Researcher: The target is a DUF134 domain-containing protein from a Euryarchaeota archaeon: MENMLNRRKGRPPTAKRVTYNYLPREFYVEGAVESVVLDVFELEALRLVDCEGLSLQGAAERMGTSRSTVWRLLRRGRRKLADAVVHGKRIVLKGR

The starting minibinder is: MSKEERRKDLREDVEQLYEDIKALAKAAKKATTKEQREILKELAKPVIRLLDELEKQVKEDPELSDLLKYVKDSRKIFKEVFENQ

In silico complex, binder last:
């Protein structure tokens, strides 16, 4: 029980849930001098919606957040991926 | 959830997916290799699949019939940018 007391006393932020264990990774592009960083919440939204095919509402429920938040995460993640592909940028997965 | 809230959600979803397909198409037009365009196509496929699923719900509601143009335009963009190469 190294997570002492679960720290339930503090004021929690409005938190998104991420249940998948993302490991830190990098996808290297030869000659890349720039990187895009996908954060864990963008990854989870992409996984639930684009890989697993959940509805936006279903993903929002799984993540414990709003549908508009899922939209924002998907848009950011998709734009980062497209940017990396077009401009030859390294893709860095920021794990948990 | 009220029927009006559901309609608002569907409208937002379709309009956002339309914006997403446009952004991916713009990126594809900047791509310099066939490999880059194929990767962008794979990113666009889920957007189209979700639009196709939402179309079924849109067709059930006459108050949302204006959204069918976004679905049609998105398919046209996908075909013109990703399938005719």
């Amino acid at each position: 029980m190294e997570n002492m007391l679960n720290r339930r006393k503090g004021r929690p932020p409005t938190a998104k849930r991420v249940t998948y264990n993302y490991l830190p990774r990098e996808f290297y592009v030869e000659g890349a001098v720039e990187s895009v960083v996908l954060d864990v919440f963008e990854l989870e939204a992409l996984r639930l919606v684009d890989c697993e095919g959940l509805s936006l509402q279903g993903a929002a429920e799984r993540m414990g957040t709003s549908r508009s938040t899922v939209w924002r995460l998907l848009r950011r993640g998709r734009r980062k991926l497209a940017d990396a592909v077009v401009h030859g940028k390294r893709i860095v997965l920021k794990g948990r | 959830m009220s029927k009006e809230e559901r309609r608002k959600d569907l409208r937002e979803d379709v309009e956002q997916l339309y914006e997403d397909i446009k952004a991916l198409a713009k990126a594809a037009k900047k791509a310099t290799t066939k490999e880059q365009r194929e990767i962008l196509k794979e990113l666009a496929k889920p957007v189209i699949r979700l639009l196709d699923e939402l179309e079924k719900q849109v067709k059930e509601d006459p108050e949302l019939s204006d959204l069918l143009k976004y679905v049609k335009d998105s398919r046209k963009i996908f075909k013109e940018v990703f399938e005719n190469q």

Modeller: The structures are computed, so every binding effect is a prediction, not a measurement.

Researcher: The first round is D20A/L40M. Binder D20 forms a salt bridge with target R78, and L40 rests against target A82 and V85. Any binding penalty?

Modeller: Yes, a predicted penalty, so the starting design remains the reference. No reliable pose emerges, and either replacement could be responsible.

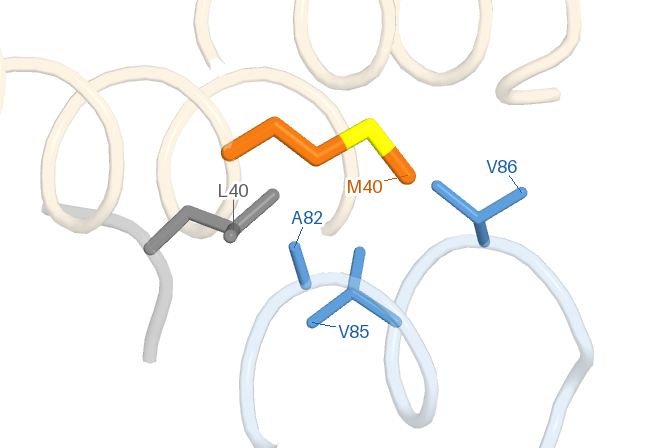
L40M beside target A82, V85 and V86, with the old side chain gray, the new one orange and target residues blue. In every panel, a dashed line is a polar contact in that particular model; only those that persist from model to model count as bonds in the text.

Researcher: Next is A23L/L51A, where neither old residue steadily touches the target. How is the favourability of binding affected?

Modeller: It is predicted to go up, making this the reference. L23 lies against target R79, while A51 makes no lasting contact. Binder D9 gains a backbone hydrogen bond to target R67, and binder L17 leaves target W71. Leucine probably suits arginine's hydrocarbon stem, though the replacements aren't separated.

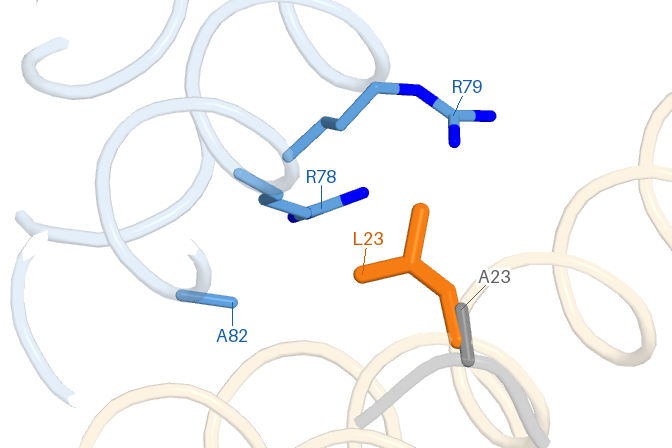
A23L with target R78, R79 and A82.

Researcher: Binder Q16 contacts target W71, L24 grazes target A82, and L40 meets target A82 and V85. Does Q16E/L24F/L40Q bring stronger binding than the reference?

Modeller: No, predicted binding weakens greatly, with no dependable pose. Putting polar glutamine against a nonpolar patch is one possible cause.

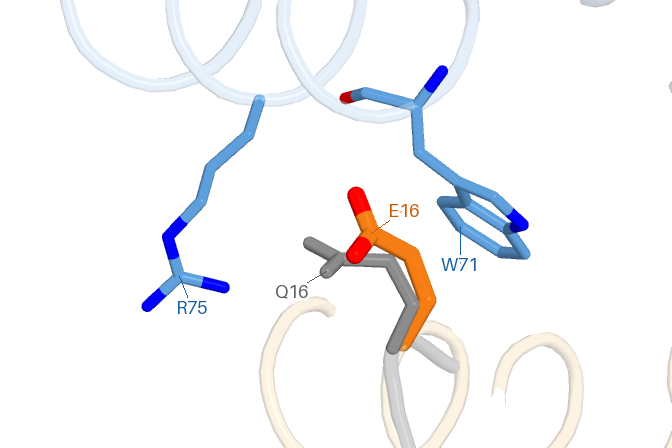
Q16E, overlaid on the earlier pose, with target W71 and R75.

Researcher: Binder E19 pairs with target R75, and L40 covers target A82 and V85. Is E19Y/L40F a help, a hindrance or neither?

Modeller: A large hindrance in the prediction, with the placement uncertain. Tyrosine cannot keep the salt bridge, and phenylalanine may be too bulky.

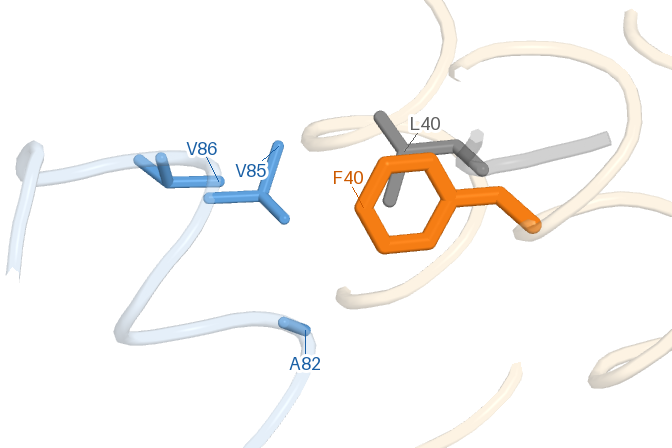
L40F with target A82, V85 and V86.

Researcher: Binder L23 leans on target R79, K30 brushes target V86, and A51 has no steady partner. Is L23A/K30R/A51L a gain-of-binding variant?

Modeller: No, it loses much of its predicted binding and has no clear pose. It undoes the earlier improvement, and K30R may add to the cost.

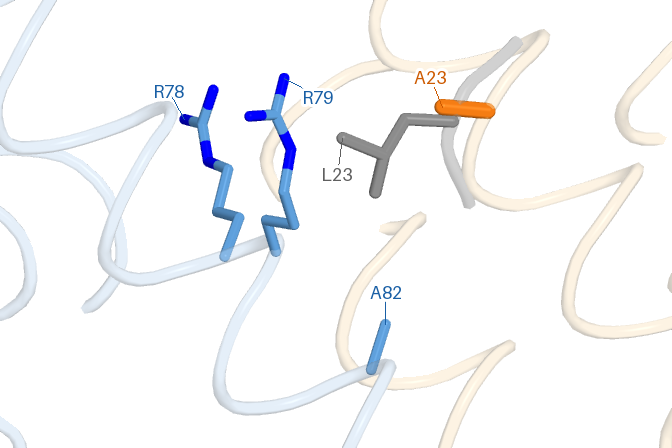
L23A with target R78, R79 and A82.

Researcher: Binder D9 meets target R67 through packing, a salt bridge and a backbone hydrogen bond. Any penalty from D9N?

Modeller: None predicted, and no bonus either, so D9 stays. Asparagine keeps the packing and backbone bond, and a new hydrogen bond apparently makes up for the salt bridge.

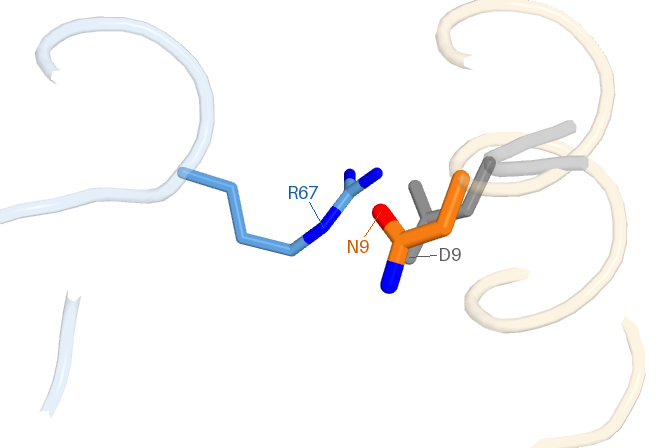
D9N with target R67.

Researcher: Binder Q16 touches target W71, L43 touches target L81, and L17 has no stable contact. How does Q16V/L17Y/L43I affect the favourability of binding?

Modeller: It drops sharply in the model, leaving no trustworthy pose. Valine and isoleucine branch near the backbone and might fit these helices poorly, but the cause is unresolved.

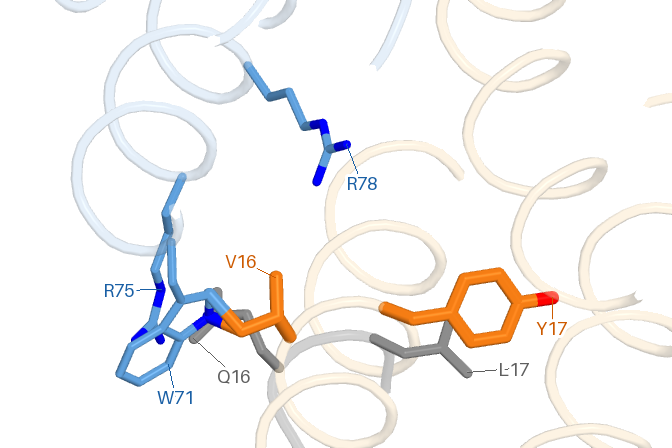
Q16V/L17Y with target W71, R75 and R78.

Researcher: Back to binder D9, paired with target R67. Does D9V strengthen binding?

Modeller: No, computed binding weakens. Valine still touches R67 but loses the salt bridge and backbone hydrogen bond. Since asparagine is tolerated, polarity seems to matter more here than negative charge.

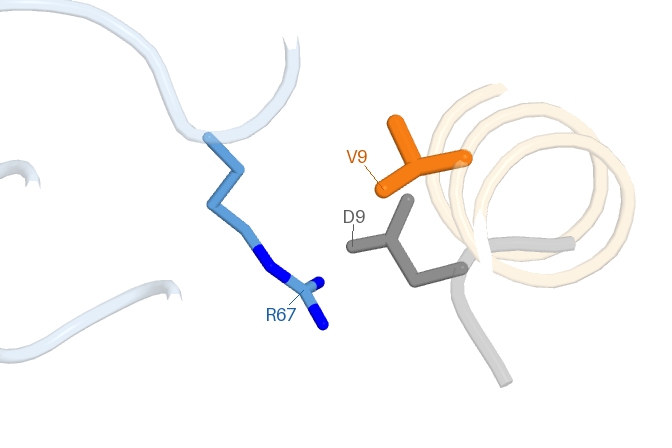
D9V with target R67.

Researcher: Binder A27 skims target A82 and V86, and R49 skims target D50. What is your verdict on A27E/R49P?

Modeller: A major predicted hindrance, with no settled pose. Glutamate brings charge toward nonpolar residues, and proline may disrupt the binder's second helix.

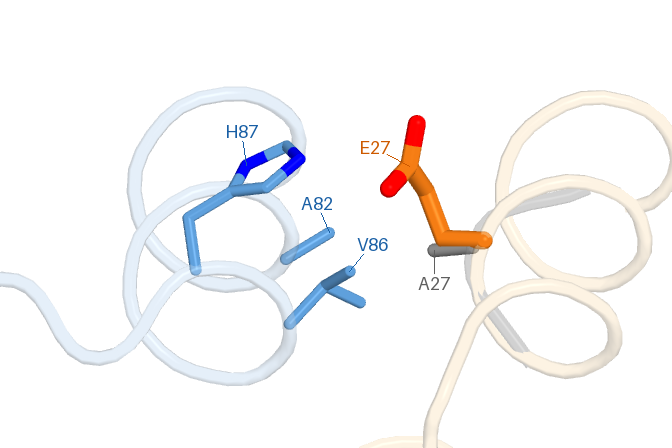
A27E, overlaid on the earlier pose, with target A82, V86 and H87.

Researcher: Binder K30 just reaches target V86, and P46 sits against target D50. Should K30Y/P46E count as a gain of binding?

Modeller: No, a heavy loss is expected. Glutamate could repel target D50, though without a reliable pose that is conjecture, and tyrosine may contribute.

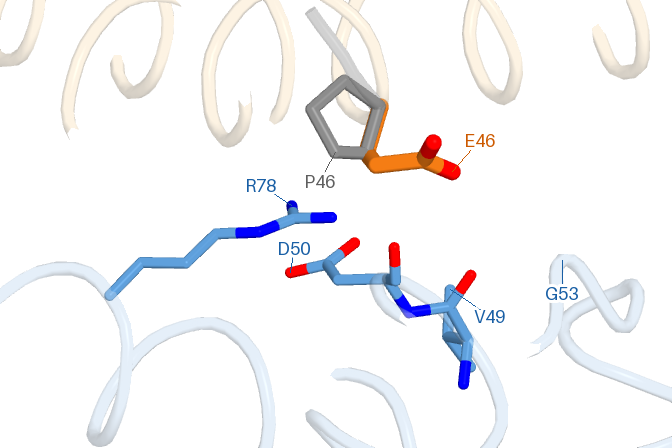
P46E with target V49, D50, G53 and R78.

Researcher: Binder L50, on the second helix, has no consistent target contact. Any penalty from L50K?

Modeller: None; it's a large predicted bonus, and the new reference. K50 lightly touches target V49, L54 and S55. Binder E12 gains a salt bridge to target R67 and a backbone hydrogen bond to target W71, which binder E15 now contacts. Lysine may suit this loop edge near acidic target D50, helping the first helix settle, but its own slight contacts hardly explain the gain.

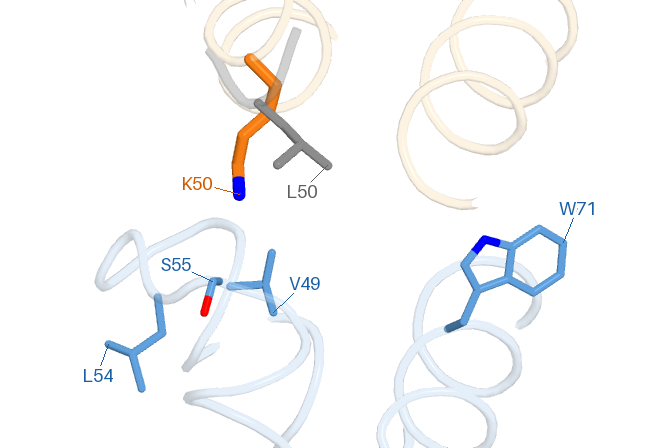
L50K with target V49, L54, S55 and W71.

Researcher: Binder D20 packs and pairs with target R78, while S65, on the third helix, has no steady contact. How does D20G/S65A affect favourability?

Modeller: It is essentially unaffected in the prediction, so the reference stands. G20 scarcely reaches R78. Binder Q16 now hydrogen-bonds to that arginine and meets target L56 and L74, perhaps compensating, although binder E12 and Q16 lose hydrogen bonds to target W71.

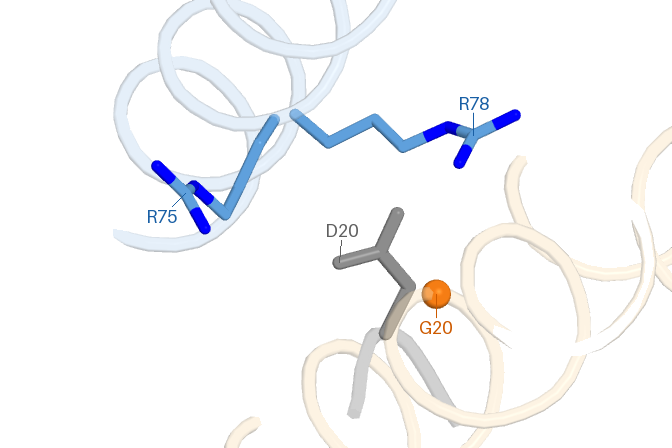
D20G with target R75 and R78.

Researcher: Binder L23 contacts target R79, L40 contacts target A82 and V85, and P46 contacts target D50. Does L23F/L40R/P46G bind more strongly?

Modeller: No, modelled binding is far weaker, and no pose is convincing. Arginine on a nonpolar patch and flexible glycine in a helix are plausible causes, as is phenylalanine's bulk.

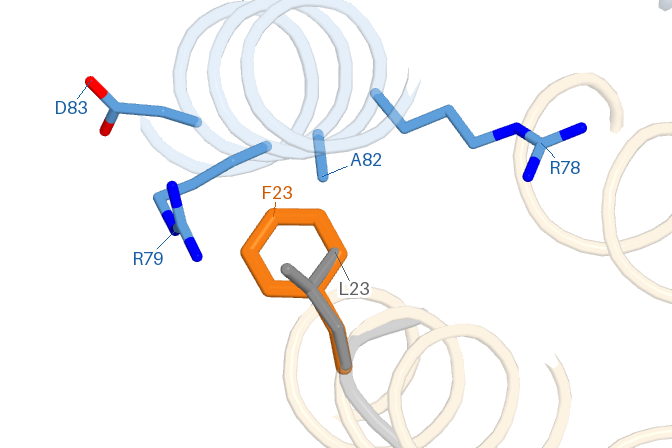
L23F, overlaid on the earlier pose, with target R78, R79, A82 and D83.

Researcher: Binder K50 grazes target V49, L54 and S55. Is K50E a help, a hindrance or neither?

Modeller: A severe predicted hindrance, without a dependable pose. Lysine beats both leucine and glutamate here, suggesting a preference for positive charge, possibly because of target D50.

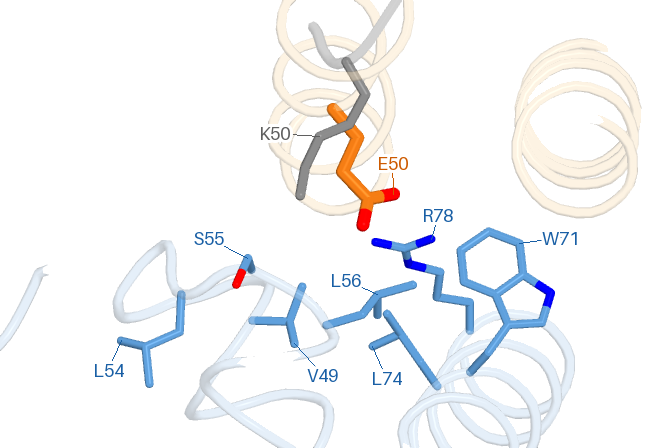
K50E with target V49, L54, S55, L56, W71, L74 and R78.

Researcher: Binder E15 rests on target W71, D20 pairs with target R78, and L24 brushes target A82. Is E15L/D20G/L24Y a gain-of-binding variant?

Modeller: Yes, it gains predicted binding and becomes the reference. L15 keeps the W71 contact, G20 gives up the salt bridge, and Y24 lies against R78 and A82. Binder E12 trades its backbone bond to W71 for packing, and binder D13 shifts from target R67 to S55. R67 also loses its bond to binder D9's backbone and has binder K8's like charge nearby. Glycine may make room for tyrosine, and leucine may suit tryptophan's ring, but neither effect is isolated.

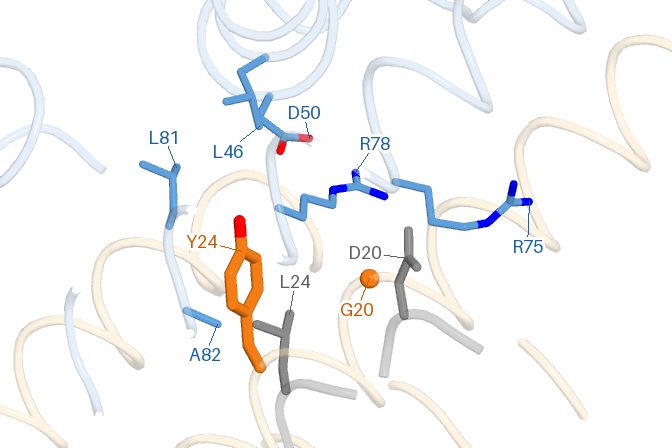
L24Y/D20G with target L46, D50, R75, R78, L81 and A82.

Researcher: Binder K8 lies near target R67, D9 pairs with it, and K30 skims target V86. Any penalty from K8N/D9K/K30E?

Modeller: None expected, and no bonus, so the reference holds. N8 has no steady contact, K9 touches target Q57 and R67, and E30 still skims V86. Removing one repulsion near R67 may offset adding another.

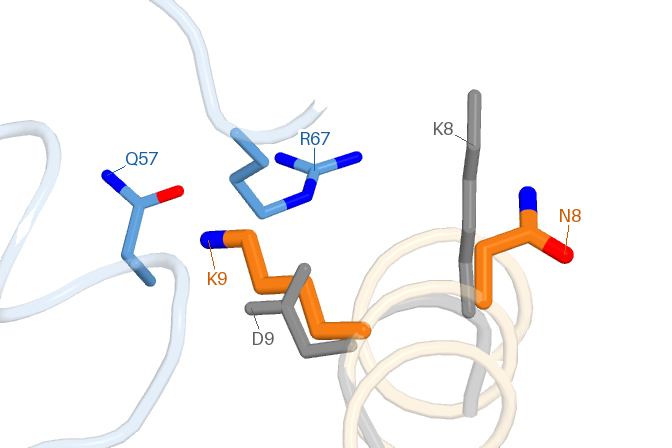
D9K/K8N with target Q57 and R67.

Researcher: Binder D9 pairs with target R67, while Q16 contacts target L56 and W71 and hydrogen-bonds to target R78. How does D9E/Q16Y affect favourability?

Modeller: It goes down in the prediction. E9 keeps the salt bridge and adds target Q57. Y16 retains glutamine's contacts and adds target V49 and L74, but binder Y24 loses target A82. The new ring may shift the helix, though the contacts don't clearly explain the loss.

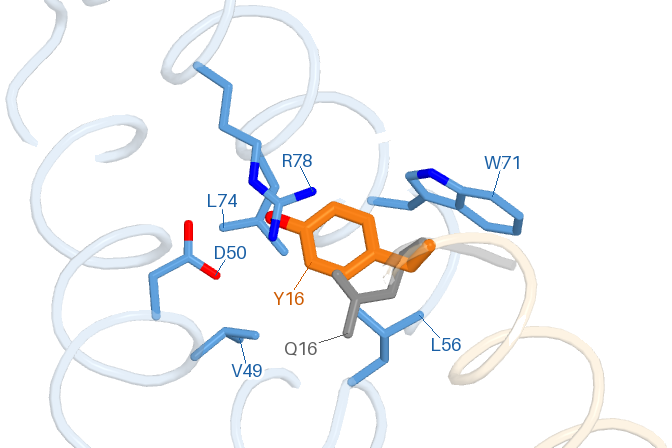
Q16Y with target V49, D50, L56, W71, L74 and R78.

Researcher: Which design is best overall?

Modeller: The one carrying E15L/D20G/A23L/L24Y/L50K/L51A, confidently placed and predicted to bind far better than the start: MSKEERRKDLREDVLQLYEGIKLYAKAAKKATTKEQREILKELAKPVIRKADELEKQVKEDPELSDLLKYVKDSRKIFKEVFENQ

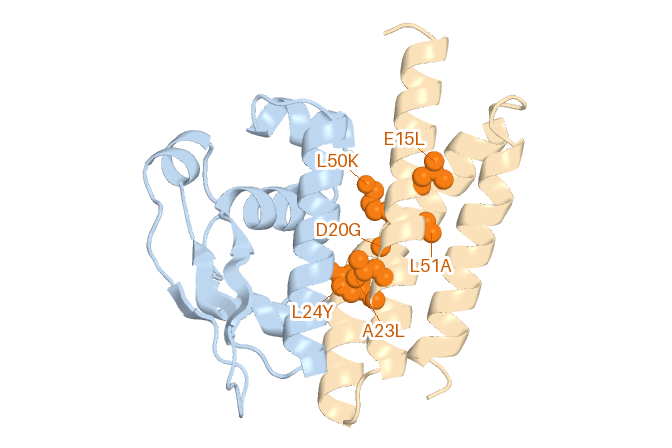
The final complex, with the target pale blue, the binder pale orange and side chains that differ from the start as orange spheres.

Researcher: What does this target want from a binder?

Modeller: On the binder's first helix, the predictions favor polar residues at 9 and 12 facing target R67, L15 and Q16 against target W71, and E19 paired with target R75. Larger side chains, L23 and Y24, cover target R78, R79 and A82 beside a small residue at 20, though these arrive in combinations.

On the second helix, they favor Q36 bonding to the backbone of target V85 and V86, aliphatic I39, L40 and L43 against target L81, A82 and V85, and P46 against target D50. Lysine at 50, which ends up hydrogen-bonded to target G53's backbone, is the clearest single gain.

They disfavor glutamate at binder position 50 and valine at 9. Every variant replacing binder Q16, L40 or P46 also fares worse, always alongside other replacements, so those are probably best kept.